The target is a glutaredoxin domain-containing protein: MTSLLRRIFGRKPTAEHLTFTVYTRKQCGCCHKAIDVLEGFRKRYGFRIETVDVDDDPELVAKYDTEVPVVAVDGKVRFRGQVNPALLERLLVAEAARDAAE

The starting design is an 86-residue minibinder: MSKEDKKLLEKVFDKLDEIEKKETNPKIRMATNSALVELFVFERYPKLIKGLIKAIEDLKKELKDEKSKKILDEHLKELRKIEAAQ

Modelled complex:
Amino acid sequence: MTSLLRRIFGRKPTAEHLTFTVYTRKQCGCCHKAIDVLEGFRKRYGFRIETVDVDDDPELVAKYDTEVPVVAVDGKVRFRGQVNPALLERLLVAEAARDAAE
Amino acid sequence: MSKEDKKLLEKVFDKLDEIEKKETNPKIRMATNSALVELFVFERYPKLIKGLIKAIEDLKKELKDEKSKKILDEHLKELRKIEAAQ
Repeated sequence: MTSLLRRIFGRKPTAEHLTFTVYTRKQCGCCHKAIDVLEGFRKRYGFRIETVDVDDDPELVAKYDTEVPVVAVDGKVRFRGQVNPALLERLLVAEAARDAAE
Repeated sequence: MSKEDKKLLEKVFDKLDEIEKKETNPKIRMATNSALVELFVFERYPKLIKGLIKAIEDLKKELKDEKSKKILDEHLKELRKIEAAQ
């Protein structure tokens, strides 16, 4: 009873208002790996993932041409080349803690 | 967070981003990435400043570029002032 009621009525803090922007390119294995790492945490933390193909925008090509995948949060790049799962989790735990305090 | 603190954090971000863009050494890239995450953590929960300070100290130990080390030392001095004021 107690455990089931907490699952139904007591929701864990999340990162639902975060959006991870992944600057990517077609035929990019590292980009797929970065997205896979993000997807591994999305069900628990509820954040959104937006992908942006840099080749669709000359300004993005100028910024990120040799750097994809680039993962930004808050308009600031937080990961380049790969997404370390432990560092991603640390970021998400901190956001979830801030959400709970609100 | 004061205007001065926000300007400091932008300088810290710019330096970490610069290091990450240019660096190929896996240890240095990981330490830089850790510092970028701790910067995000501090921005969202300022009480966790010790994590940012430690991450920058750890990055500094791996760097060989003395110019970057000096700049990070300057930032660490300012971050320690913020910690002390809490």

The site combines a strand surface, running from target Lys76 to Arg80, with a helix bearing target Leu87, Arg90, Leu91, Ala94, Glu95 and Arg98. It offers exposed backbone, hydrophobic side chains and several charges. Binder helix 1 meets target Lys76 and Arg80, while binder helix 2 lies against both strand and helix.

All structures here are predicted, and outcomes are computed from their interfaces rather than measured. Each variant is built on and compared with the template, the best design so far. Substitutions always refer to the binder.

The first variant combines p.Ser34Ile and p.Val37Tyr in helix 2, and the calculation strongly disfavors it. In the template, binder Ser34 only grazes target Leu87, whereas binder Val37 nestles among target Phe79, Leu87, Arg90 and Leu91. The variant cannot be placed reliably on the target. A tyrosine may be too bulky for the space valine fills, although the isoleucine could also contribute.

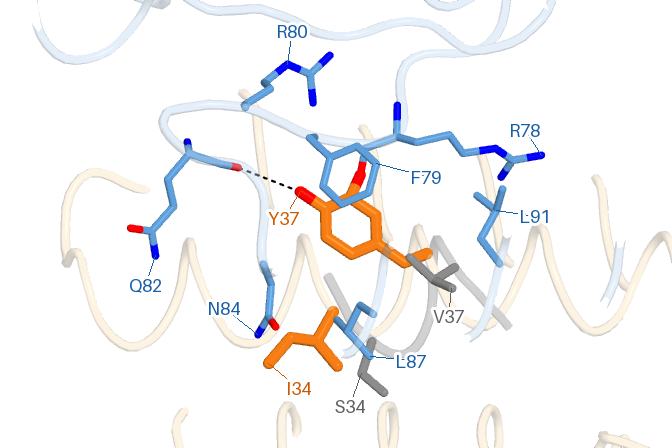
The sites of p.Ser34Ile and p.Val37Tyr, with old side chains gray, new ones orange and target residues, including Phe79, Leu87 and Leu91, blue. Each close-up shows one of several predicted models, with close polar atoms joined by dashes; the description keeps to bonds found in a majority of the models.

Also in helix 2, p.Glu38Asp with p.Arg44Met is heavily disfavored. Binder Glu38 forms a salt bridge to target Arg90, and binder Arg44 bridges to target Asp74 and Glu95 despite lying near the like-charged target Arg98. Aspartate shortens the reach of one charge and methionine removes the other. No dependable binding mode emerges, and either change might be responsible.

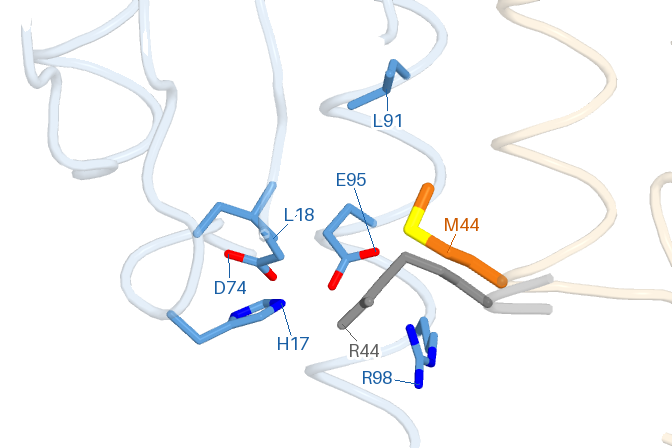
The substitution p.Arg44Met beside target Asp74, Glu95 and Arg98.

The single substitution p.Glu43Ala is strongly disfavored by the calculation. From helix 2, binder Glu43 pairs with target Lys76 and Arg78, though it also sits close to target Asp74. Alanine can form no salt bridge, and the binder's placement becomes uncertain. Attraction to the basic residues appears to outweigh any repulsion from the neighboring acid.

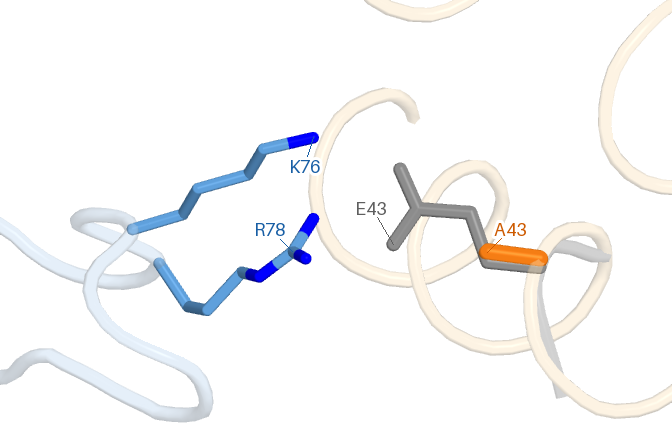
A view of p.Glu43Ala, laid onto the template's pose, with target Lys76 and Arg78.

With p.Met30Asn in helix 2, the calculation shows no real preference, and the template stays. Methionine rests against target Leu87, while asparagine instead hydrogen bonds to target Arg90. The whole binder shifts: its Phe13 moves from target Lys76 to Arg78, its Glu20 leaves target Arg80 for Asn84, and its Asp14 takes over the salt bridge to target Arg80. The gains and losses seem to cancel.

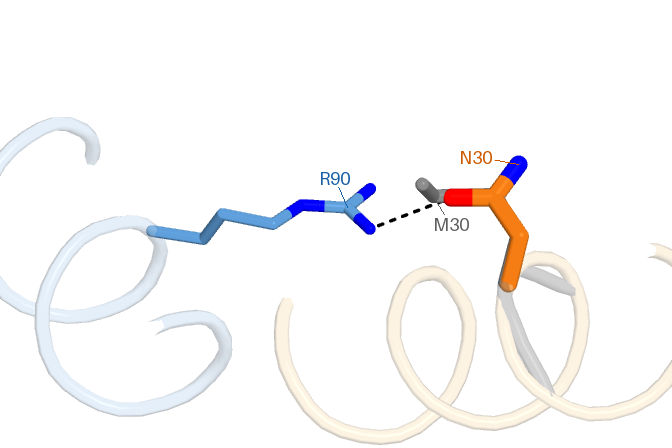
The substitution p.Met30Asn and target Arg90, with the old binder laid onto the new pose.

Pairing p.Lys21Ala in helix 1 with p.Val37Asn in helix 2 gives a sharply disfavored variant. Binder Lys21 touches target Arg80 despite their shared positive charge, so alanine would remove both a contact and a repulsion. Asparagine at binder position 37 would put a polar amide against target Phe79, Leu87 and Leu91. That is a plausible cost, but the modelled complex is unreliable and the substitutions are not separated.

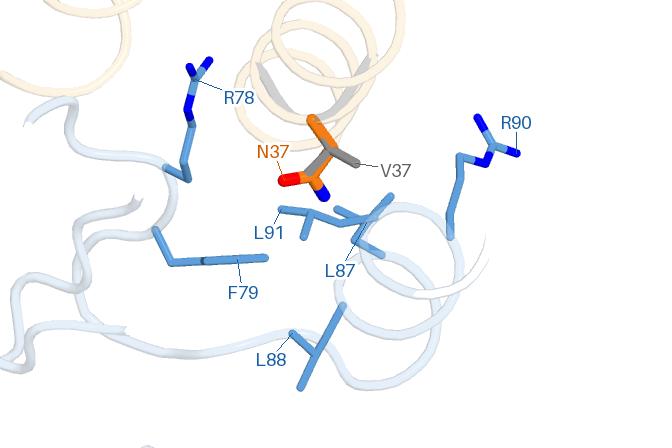
A view of p.Val37Asn on the template's pose, among target Phe79, Leu87, Arg90 and Leu91.

The helix 2 combination of p.Arg29Lys and p.Glu43Ala is disfavored by a wide margin. Binder Arg29 hydrogen bonds to the backbone of target Arg80, and lysine keeps its charge with less reach. The prediction settles on no clear arrangement. Since losing binder Glu43 is already very costly alone, this says little about the lysine except that it provides no rescue.

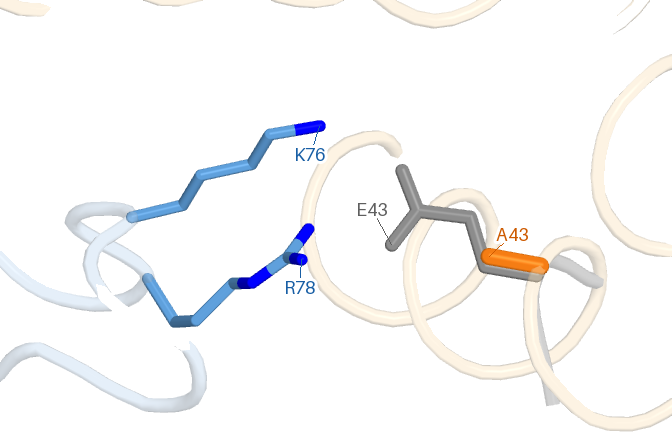
Target Lys76 and Arg78 around p.Glu43Ala, with this variant laid onto the template's pose.

In helix 1, p.Asp17Tyr is strongly disfavored. Binder Asp17 makes a salt bridge with target Arg80; with a large neutral ring in its place, the binder finds no trustworthy position. Lost charge pairing and added bulk are both candidates, but the contacts do not establish a cause.

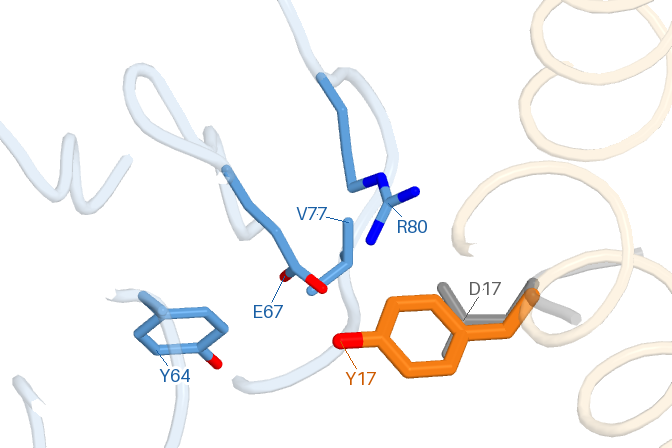
The substitution p.Asp17Tyr with target Tyr64, Glu67, Val77 and Arg80.

The next variant carries p.Phe13Tyr in helix 1 and p.Tyr45Met in the loop after helix 2, and it is strongly favored by the calculation. Binder Tyr13 keeps phenylalanine's contact with target Lys76 and adds a hydrogen bond to the backbone of target Val77, as its hydroxyl allows. Binder Tyr45 has no consistent partner, whereas the flexible Met45 lies against target Ala97 and Arg98. Either new interaction could underlie the gain. Both substitutions enter the template.

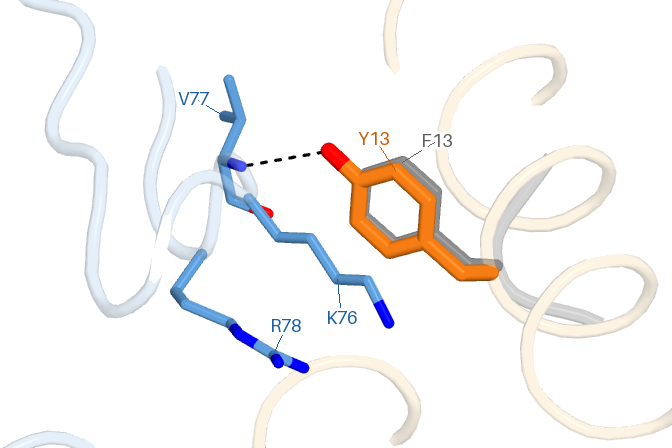
The substitution p.Phe13Tyr alongside target Lys76, Val77 and Arg78.

Adding a hydroxyl in helix 2, p.Phe40Tyr is neither favored nor disfavored, and is not kept. Binder Phe40 sits among target Leu18, Arg78, Leu91 and Glu95. Tyrosine contacts target Val73, Arg78 and Leu91 and hydrogen bonds to Glu95. The pocket seems to accept either ring, perhaps because the added polar group finds a partner.

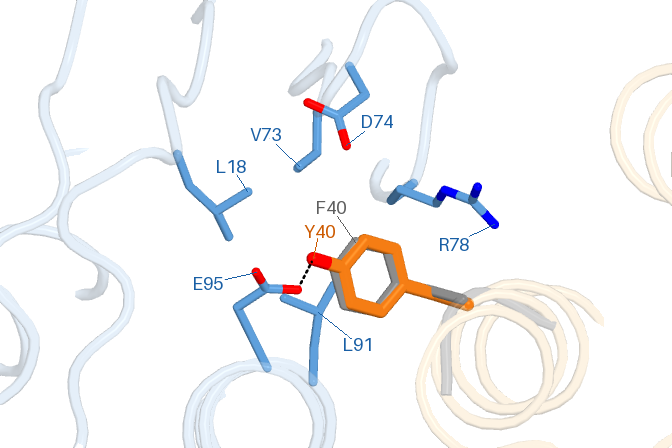
A close-up of p.Phe40Tyr with target Leu18, Val73, Arg78, Leu91 and Glu95.

Together, p.Asn33Glu and p.Glu38Ile in helix 2 are heavily disfavored. Binder Asn33 hydrogen bonds to the backbone of target Arg78 and touches Phe79 and Leu87. Glutamate keeps target Phe79, loses Leu87 and bonds to the Arg80 backbone instead. Binder Ile38 still touches target Arg90 but cannot form the salt bridge, and binder Val37 and Val41 lose contact with that arginine. Loosening around target Arg90 may explain the result, though neither substitution can be blamed alone.

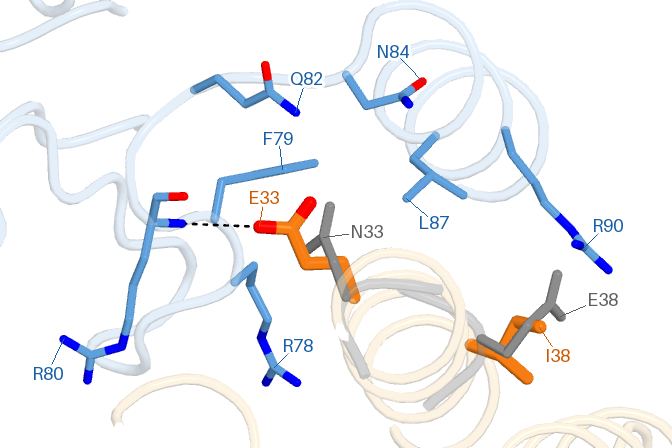
The substitutions p.Asn33Glu and p.Glu38Ile with target Arg78, Phe79, Arg80, Leu87 and Arg90.

Placing glycine in each helix, p.Asp17Gly with p.Ser34Gly leaves the calculation indifferent and the template unchanged. Binder Gly17 gives up the salt bridge to target Arg80, and binder Gly34, like serine, only brushes target Leu87. Binder Glu43 also loses its bridge to target Lys76. The charge at binder position 17 thus looks dispensable here, so its loss is a doubtful explanation for the tyrosine result.

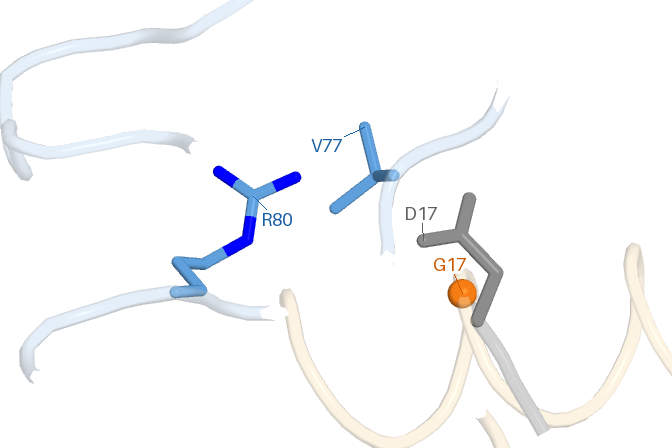
The substitution p.Asp17Gly near target Val77 and Arg80.

For p.Phe40Lys, the outcome is a strongly disfavored design. The lysine chain still lies against target Arg78 and Leu91, but it loses the ring's contacts with target Leu18 and Glu95 and brings a positive charge close to Arg78. Given that tyrosine is tolerated, this pocket probably needs a broad, uncharged side chain.

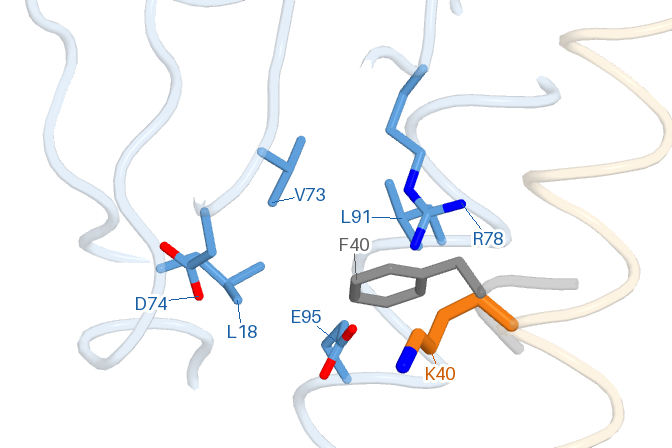
A close-up of p.Phe40Lys with target Leu18, Arg78, Leu91 and Glu95.

Back in helix 1, p.Tyr13Leu is disfavored by the calculation. Leucine maintains contact with target Lys76 but cannot hydrogen bond to the Val77 backbone, and binder Arg44 loses its salt bridge to target Asp74. This supports a role for the tyrosine hydroxyl, although leucine removes the aromatic ring as well.

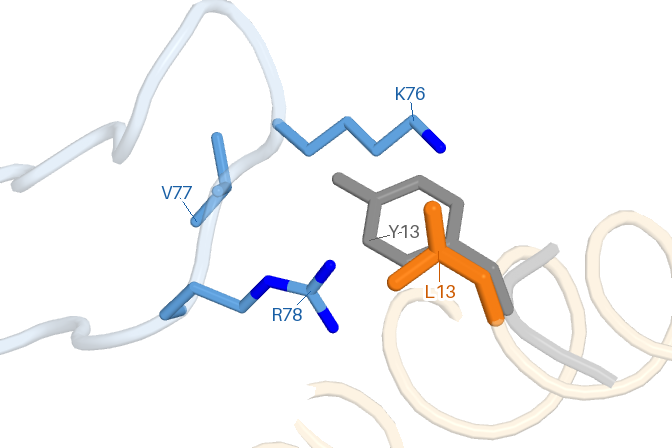
The substitution p.Tyr13Leu beside target Lys76, Val77 and Arg78.

Further along helix 1, p.Glu20Ser is favored and joins the template. Glutamate lies against target Arg80 in a salt bridge, while the smaller serine hydrogen bonds to it. Binder Arg29 now contacts target Arg80 and pairs with target Glu67, and binder Met30 reaches target Asn84. Meanwhile binder Lys21 stops resting on target Arg80, and binder Asn33 loses target Arg78 and Leu87. A short polar side chain may let its neighbors settle better, repaying the lost salt bridge.

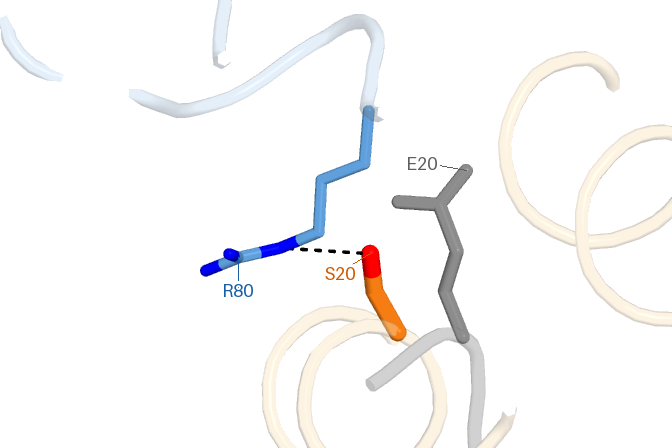
The substitution p.Glu20Ser next to target Arg80.

The variant with p.Glu10Lys in helix 1 and p.Leu36Phe in helix 2 comes out about level with the template and is not adopted. Binder position 10 makes no lasting target contact with either charge. Binder Phe36 preserves leucine's packing and backbone hydrogen bond with target Arg78 and also reaches Val77. A bond made by the main chain can survive a side-chain swap, which may explain the tolerance.

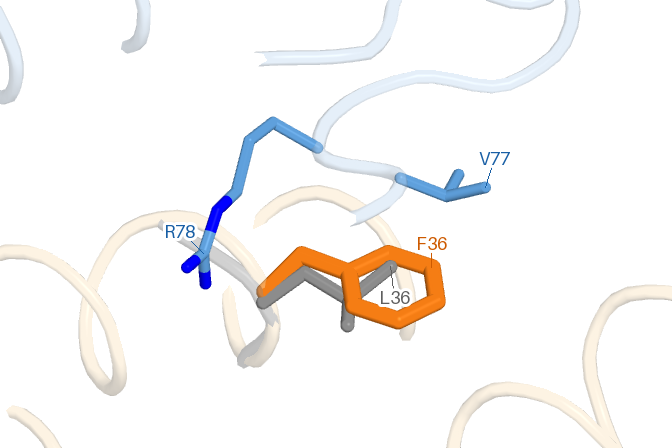
A view of p.Leu36Phe with target Val77 and Arg78.

Combining p.Asp17Trp in helix 1 with p.Arg29His in helix 2 is neither favored nor disfavored, so the template stands. Tryptophan trades the salt bridge to target Arg80 for packing against target Tyr64, Val70 and Val77. Histidine loses the bridge to target Glu67 but stays against Arg80 and hydrogen bonds to it. New contacts may offset lost ones. Bulk alone therefore does not explain the cost of tyrosine at binder position 17, though that variant has a different background.

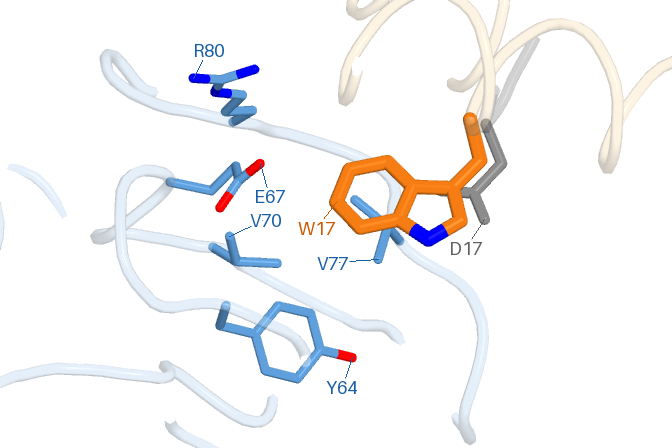
The substitution p.Asp17Trp among target Tyr64, Val70, Val77 and Arg80.

The best design overall, strongly favored over the start, carries p.Phe13Tyr, p.Glu20Ser and p.Tyr45Met: MSKEDKKLLEKVYDKLDEISKKETNPKIRMATNSALVELFVFERMPKLIKGLIKAIEDLKKELKDEKSKKILDEHLKELRKIEAAQ

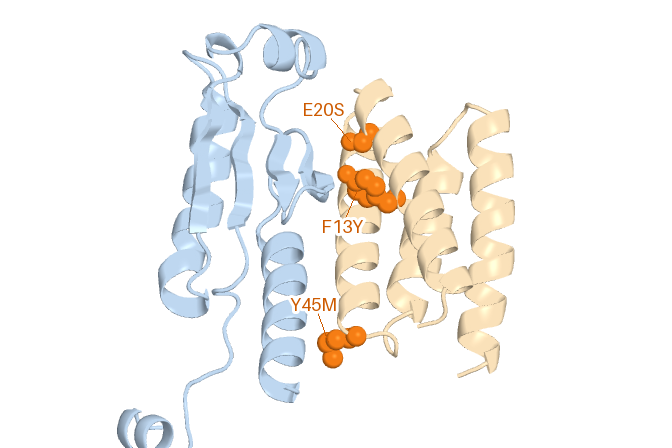
The whole final complex, with the target pale blue, the binder pale orange and side chains that differ from the start as orange spheres.

Against this target, the predictions favor a hydrophobic center on binder helix 2. Position 40 suits an aromatic ring, phenylalanine or tyrosine, against target Arg78 and Leu91, and lysine should be avoided there. The compact binder Val37 is best retained, although the evidence against tyrosine and asparagine comes from paired substitutions.

Around that center, the predictions favor complementary charges. The clearest case is binder Glu43 facing target Arg78, where alanine is very costly. Binder Glu38 facing target Arg90, and binder Arg44 facing target Asp74 and Glu95, also seem worth keeping, as does binder Asn33 with its bonds to the target backbone, though none is tested alone.

At the edges, predicted binding is best with binder Tyr13 bonding to the target strand, the small polar binder Ser20 beside target Arg80, and binder Met45 against the target helix, whose separate contribution is unknown. Binder positions 10, 30 and 36 tolerate the changes tried. Binder position 17 accepts glycine or tryptophan in the combinations examined, but tyrosine there is best avoided.